# A nanobody against a bacterial OmpA family protein

The target is a bacterial protein of the OmpA family, possibly a single domain of it.

Target sequence: MAKNPAWKLSVEGHTDNIGGAASNQDLSARRAAAVRQALVGGHHVAADRLTPAGFGASRPKETNDTLEGRARNRRVELVRQPGE

Starting nanobody: QVQLQESGGGLVQAGGSLRLSCAASGRTDSIDWMGWFRQAPGKEREFVATITIRDGSTYYTDSVKGRFTISRDNAKNTVYLQMNSLKPDDTAVYYCAALVYEPSTRNSLIASIYWGQGTQVTVSS

A model of the two together, with the target as the first chain:
Amino acid sequence: MAKNPAWKLSVEGHTDNIGGAASNQDLSARRAAAVRQALVGGHHVAADRLTPAGFGASRPKETNDTLEGRARNRRVELVRQPGE
Amino acid sequence: QVQLQESGGGLVQAGGSLRLSCAASGRTDSIDWMGWFRQAPGKEREFVATITIRDGSTYYTDSVKGRFTISRDNAKNTVYLQMNSLKPDDTAVYYCAALVYEPSTRNSLIASIYWGQGTQVTVSS
């Protein structure tokens, strides 16, 4: 990941559907920011190669009807993008 | 499902040394890297040093190069930060961090970061 200078990453925060939309938006954005900080520091990645975004509960990957599904939705995704 | 416990902080005079430890427990075989961050009063948390578990590669912020060394005990799931030639500017709460990656889609990974509770390092002049 950090070894390919042509890559850009979207750092995408997500929540489950518990709580209000504004609260979930804020939590997902903070999650994304924390992971971005770790990637910049831990992999010596230029900060401008990492675009943070919060999506709240709007993009579930699993069902929100079970405890396990909700736990999997509480996540940060690193999405590879072609160079700009 | 990773827990981190820091130790080794304290009060030390400028020019002195401290060694911080961070013991990991839980799903420790899934950790991709461990590292240290610090937060001084009134400042944002900043990167200090990291070690990649697979190949042992290390990285340091510029202000600590040559003075701090991160290392790992392979058998104990523990990383260390040896801090030498300490300066008052090194005063901060030091946090251990661990990063775990999991596959998600062909173009994406799930990244989970785990933090310890922090240990205070105070360097007096």

The site comprises a target helix (V35 to G42), the following loop with H43 and H44, a strand (R75 to R80), and K61 on another loop. Numbering runs sequentially along each chain, without an antibody numbering scheme. All structures and effects on binding are computed, and however plausible, none has been measured. Each variant is built on the incumbent, the best design so far, and compared with it. Edits are always in the nanobody.

## CDR3 along the strand

The first variant combines S104K and S108N. S104 grazes target K61 and E77, while S108 hydrogen-bonds to E77 and rests on V79. The pair is predicted to be deleterious, and no reliable pose emerges. Lysine may be repelled by K61, or asparagine may fit poorly where a small hydroxyl meets E77.

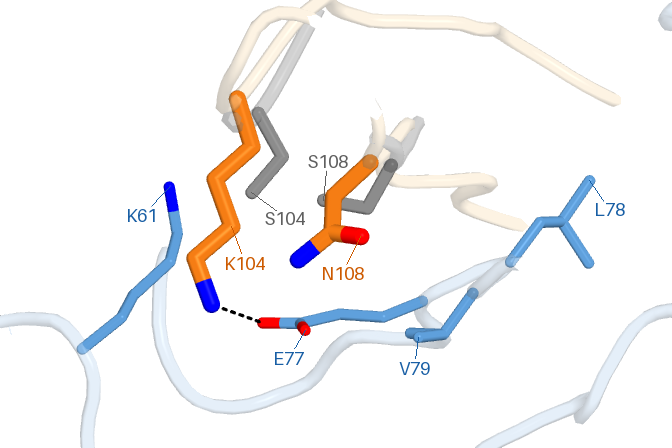
S104K and S108N near target K61, E77, L78 and V79, with old side chains gray, new ones orange and target residues blue. The close-ups each come from a single predicted structure, whose polar contacts are dashed; only those that persist from model to model count as bonds in the text.

Next come N107E and I113G. N107 makes a backbone-to-backbone hydrogen bond and a second hydrogen bond with target R80; I113 brushes A34 and V35 on the helix. Computed binding goes down. Although glutamate could in principle pair with arginine, the complex cannot be placed with confidence. Glycine may loosen CDR3, but either edit could be responsible.

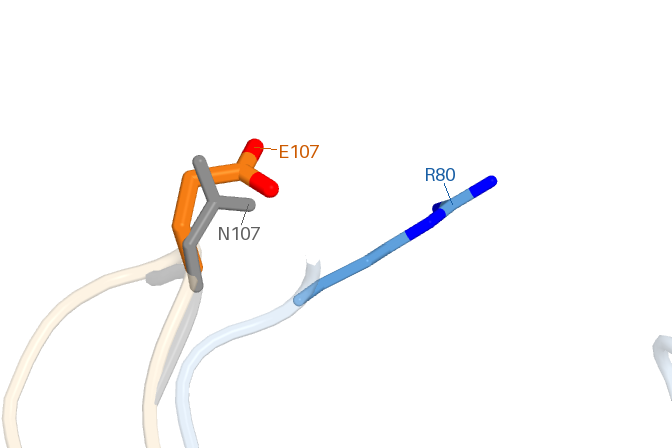
N107E beside target R80.

## CDR2 and the histidine loop

Y59S replaces a CDR2 tyrosine lying against target H44, and N107M replaces the asparagine bonded to R80. Together they are predicted to be neutral, so the incumbent stays. S59 only skims the target, while M107 keeps the backbone bond and packs on R80. The asparagine side chain appears dispensable.

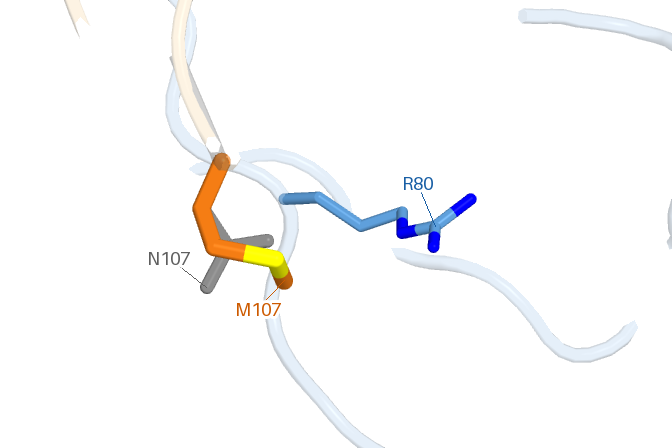
N107M beside target R80.

Another variant changes the same tyrosine through Y59R and adds L99Y, at a CDR3 leucine that scarcely reaches target L39. It is expected to enhance affinity and becomes the incumbent, carrying both edits forward. R59 packs on target H43. Y99 lies against A38, L39 and H44 and hydrogen-bonds to the A38 backbone, although nanobody N107 loses its second bond to R80. The longer side chains may fill space at the helix end, but neither earns the credit alone.

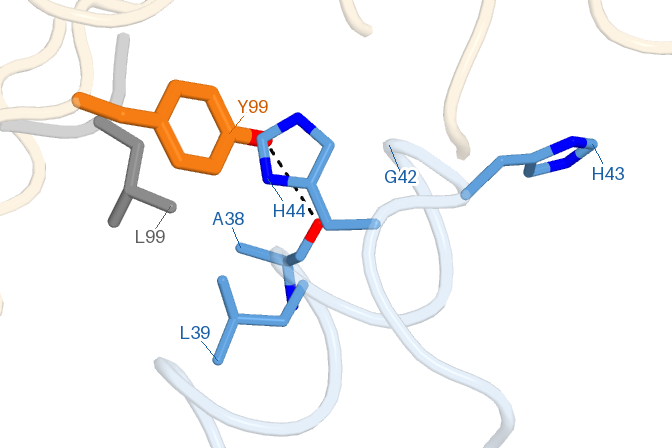
L99Y among target A38, L39, G42, H43 and H44.

R59D now replaces the arginine on target H43, and L109M changes a residue whose backbone pairs with target L78. The variant is inferior by the score. M109 keeps that pairing and adds packing, but D59 hardly reaches the target, the pose shifts, and Y99 loses its hold on the A38 backbone and L39. Aspartate may be too short or unsuitably charged.

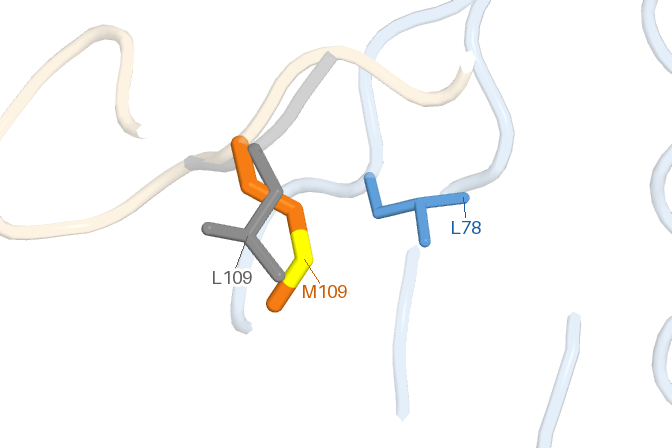
L109M beside target L78.

The same two residues, with their contacts to target H43 and L78, next undergo R59Y and L109D. This is expected to reduce affinity sharply. No trustworthy pose remains. Since the starting design has tyrosine at 59, suspicion falls on aspartate, whose charge would be costly to bury beside a leucine.

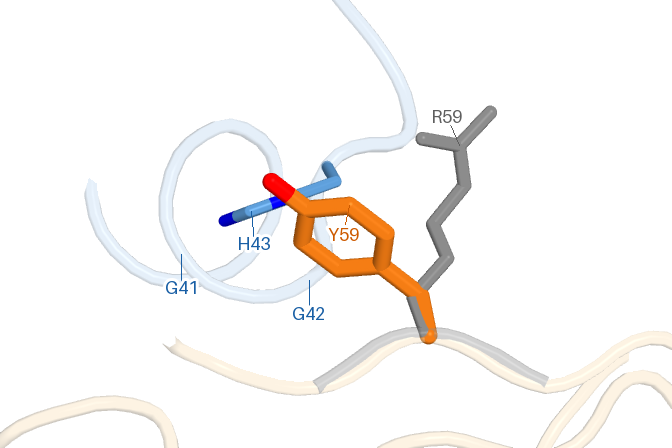
R59Y near target G41, G42 and H43, with the variant overlaid on the incumbent's pose.

W33N removes a CDR1 tryptophan that now rests on target H44, while L109W enlarges the residue paired with L78. The combination is predicted to be harmless, but is not adopted. N33 contacts target H43, and W109 keeps the backbone bond while packing on target W7 and L78. Position 109 seems to have room for a large hydrophobe, though its contacts could mask a loss at 33.

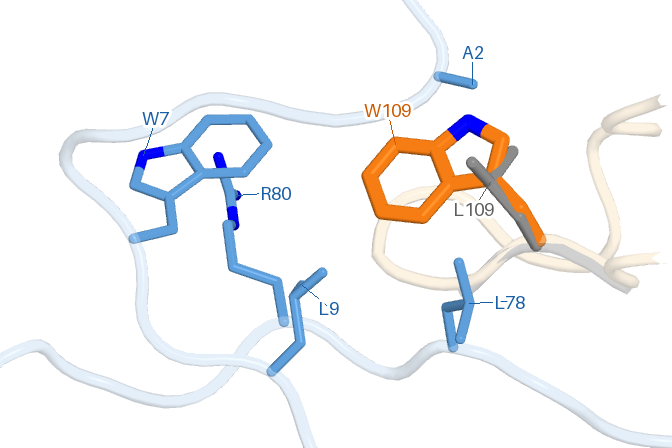
L109W with target A2, W7, L9, L78 and R80.

R59Y returns with Y99S, replacing both the arginine on target H43 and the tyrosine on A38, L39 and H44. Computed binding stays about level, and the incumbent is retained. S99 makes no lasting contact, but Y59 packs on H44, nanobody W33 gains contacts with G42 and H43, and I113 reaches A38. These may compensate, so neither R59 nor Y99 looks essential.

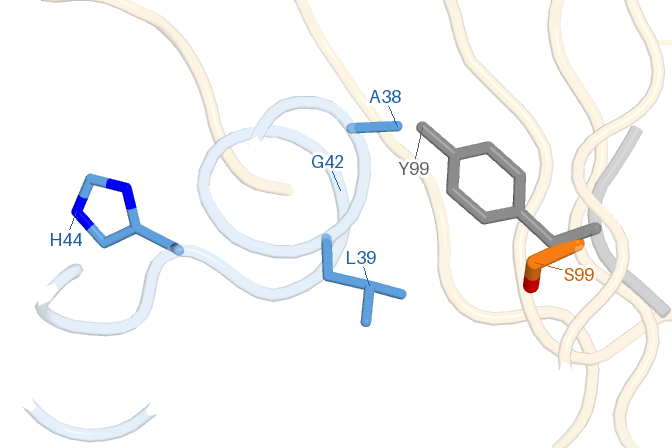
Y99S near target A38, L39, G42 and H44.

W33Y and Y99I alter two aromatics that touch target H44, the latter also contacting A38 and L39. The result is predicted to be harmful. Y33 packs on H43, and I99 has no stable partner. Because serine at 99 also loses its contacts without a net penalty, that loss is an incomplete explanation; changing W33 may remove the compensation.

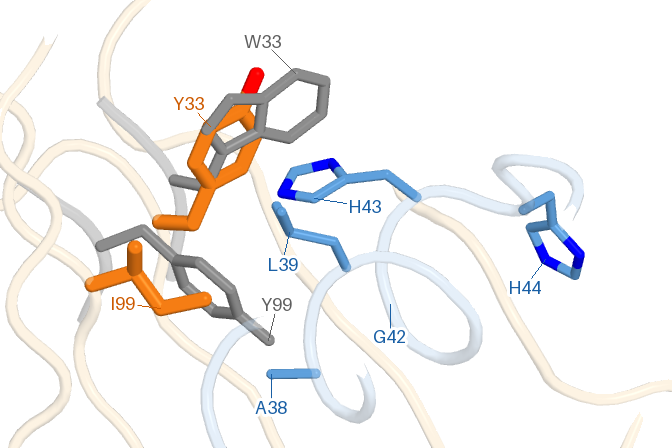
W33Y and Y99I near target A38, L39, G42, H43 and H44.

R59E reverses the charge against target H43, and I113L reshapes a side chain now resting on V35. Computed binding falls steeply, with no dependable pose. Both variants with an acid at 59 fare poorly, perhaps because backbone carbonyls at the helix end disfavor negative charge. Each, however, carries a second edit.

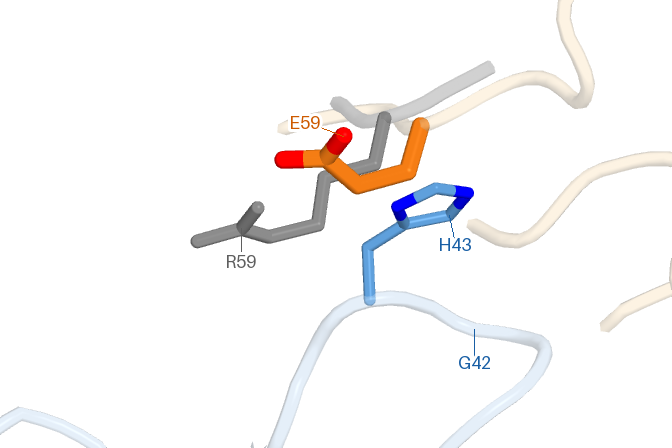
R59E beside target G42 and H43.

## CDR3 between helix and strand

Y101K replaces a tyrosine that packs on target L39 and L78 and hydrogen-bonds to H44. It accompanies L109E, at the backbone pairing with L78. The pair is predicted to be strongly deleterious and yields no credible pose. Both edits bring charge near hydrophobic surface, so this variant cannot separate their effects.

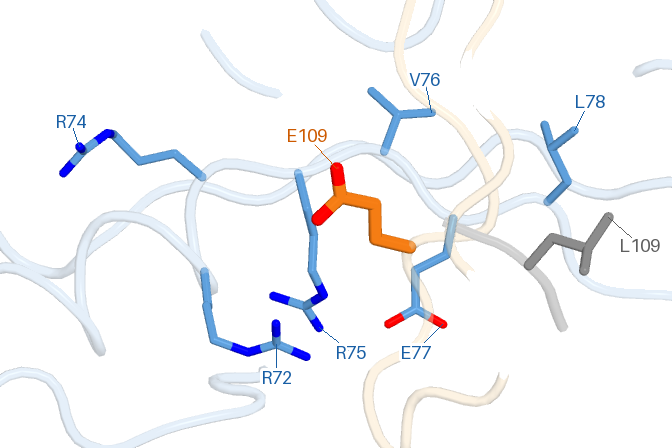
L109E near target R72 and R74 to L78, with the variant overlaid on the incumbent's pose.

In the incumbent, S104 hydrogen-bonds to target K61 and E77, and I113 sits on V35. With S104N and I113F, the design is inferior by the score. The pose is different: F113 packs on V35 and V76 and bonds to the V76 backbone, while N104 holds no steady contact. The ring may force a rearrangement that its new contacts cannot repay.

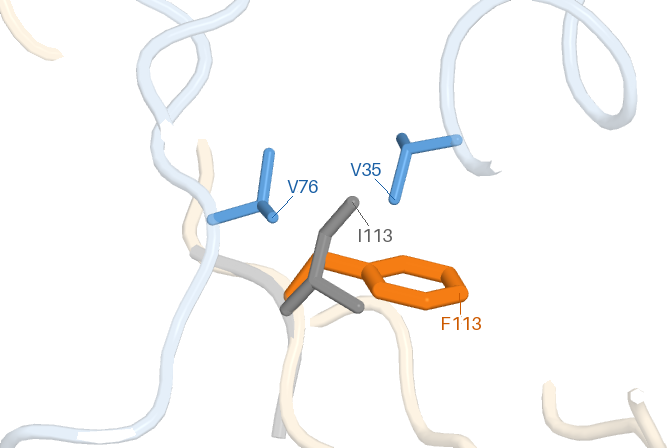
I113F near target V35 and V76, with the old binder overlaid on the new pose.

R106Y changes a residue that grazes target R80, and N107P changes one paired with its backbone. These edits are expected to reduce affinity. Y106 gains a hydrogen bond to R80, but the backbone pairing disappears, as do the bond from S104 to E77 and two Y99 contacts. Proline lacks an amide hydrogen and restricts the backbone, which probably disturbs the pairing that methionine preserves.

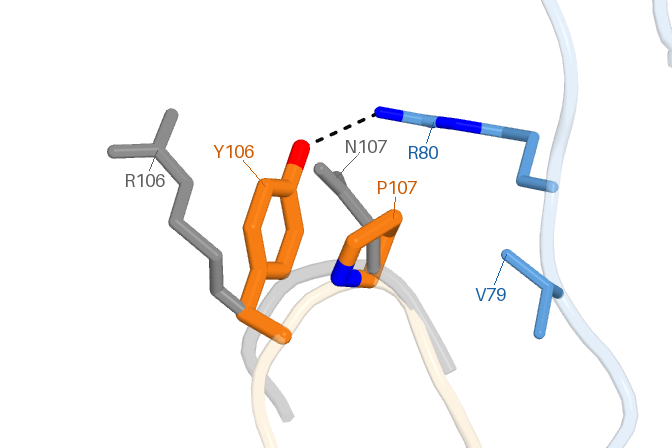
R106Y and N107P beside target V79 and R80.

W33R replaces the ring on target H44, and S108L replaces the serine that meets E77 and V79. The variant is predicted to be very harmful, and its pose is unresolved. Leucine cannot hydrogen-bond to E77 through its side chain and may crowd the strand, though arginine at 33 could contribute.

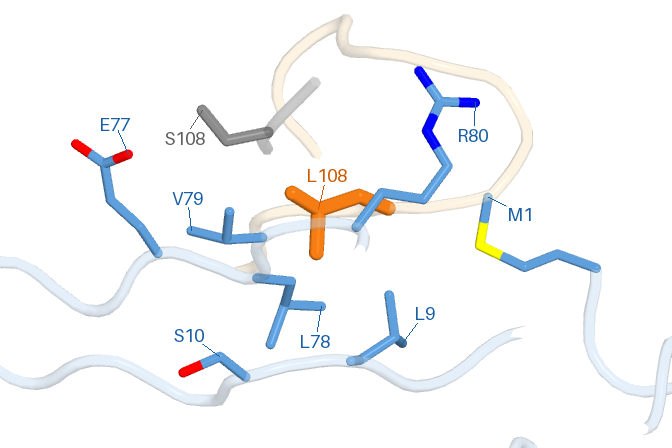
S108L near target M1, L9, S10 and E77 to R80, with the variant overlaid on the incumbent's pose.

R59Y and L109E revisit the contacts with target H43 and L78. Computed binding goes far down, again without a convincing pose. R59Y is tolerated alongside Y99S, whereas every variant with an acid at 109 suffers badly, which points to the glutamate. Target E77 nearby may add repulsion to the cost of burial.

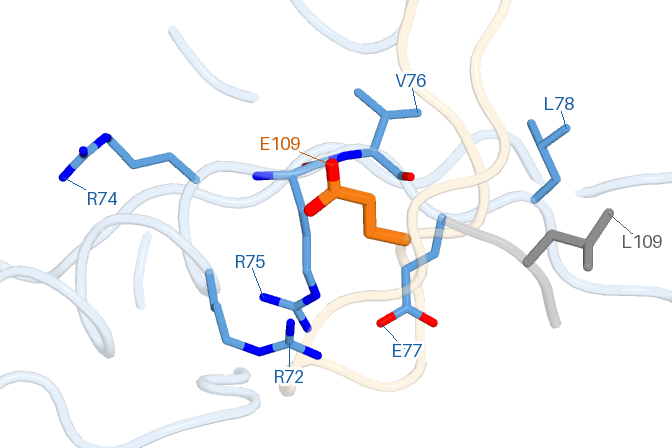
L109E near target R72 and R74 to L78, with the variant overlaid on the incumbent's pose.

Y101K, which removes the ring touching target L39, L78 and H44, is next combined with L109V at the pairing with L78. This variant is far superior by the score, and both edits pass into the new incumbent. V109 keeps the backbone bond and packs on L78, while K101 has no persistent contact. Nanobody W33 reaches L39, T50 bonds to H44 and I113 meets A38, although Y99 loses its bond to A38.

Valine favors strand conformations and may steady the pairing, while removing the ring may let neighbors settle closer. The earlier Y101K variant differs only in having glutamate at 109, so valine is clearly preferred to that acid. How much lysine contributes is unknown.

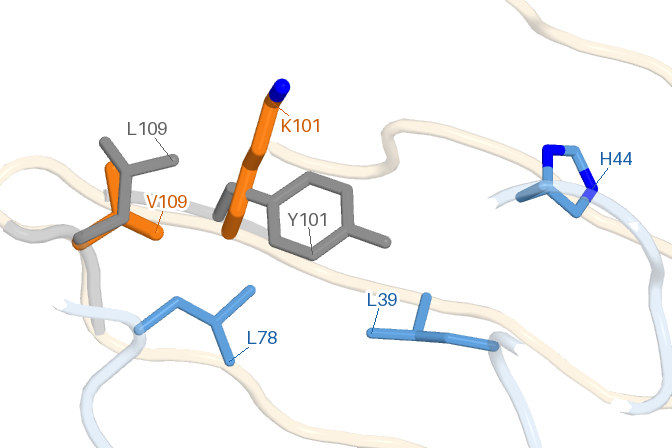
Y101K and L109V with target L39, H44 and L78.

Y99I replaces the tyrosine on target L39, and S104Y replaces the serine bonded to K61 and E77. The pair is expected to reduce affinity greatly. I99 makes only glancing contact, and Y104 packs on K61 and E77 without hydrogen-bonding. S108 also loses its bond to E77, and W33 leaves L39. The bulky ring may disrupt this polar cluster, though isoleucine could share the blame.

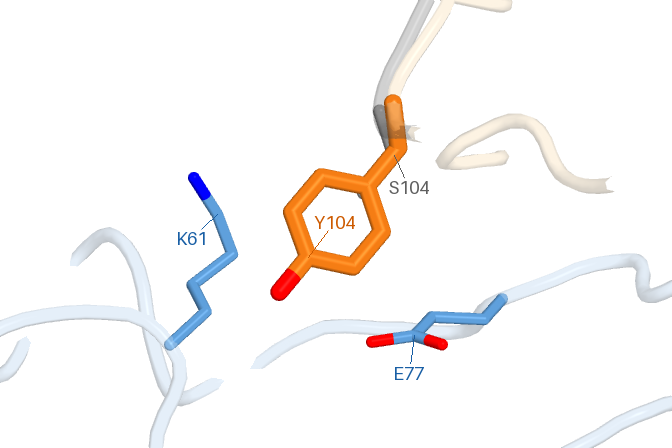
S104Y beside target K61 and E77.

## The whole interface

The best design carries Y59R, L99Y, Y101K and L109V. It is far superior to the start by the score, with a moderately confident predicted interface.

Final nanobody: QVQLQESGGGLVQAGGSLRLSCAASGRTDSIDWMGWFRQAPGKEREFVATITIRDGSTRYTDSVKGRFTISRDNAKNTVYLQMNSLKPDDTAVYYCAAYVKEPSTRNSVIASIYWGQGTQVTVSS

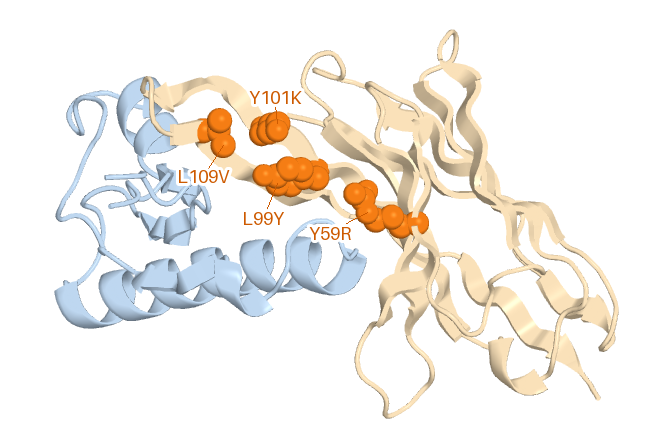
The final complex, with the target pale blue, the nanobody pale orange and side chains that differ from the start as orange spheres.

The predictions favor a CDR3 that pairs with the target strand, joining nanobody positions 107, 109 and 111 to the backbones of R80, L78 and V76. Position 109 suits a hydrophobe, with valine in the best design, and 107 tolerates asparagine or methionine. Small serines at 104 and 108 serve target E77, with S104 also bonding to K61 and I110 packing on K61 and R75.

Across the helix and histidine loop, the favored design uses nonpolar packing from nanobody W33, F47, Y99 and I113, with hydrogen bonds from T50 and R59 to the target histidines. Position 101 needs no aromatic contact. The predictions argue most consistently against acids at 109. More tentatively, because the edits come in pairs, they discourage acids at 59, isoleucine at 99, proline at 107, larger residues at 104 or 108, and replacement of I113.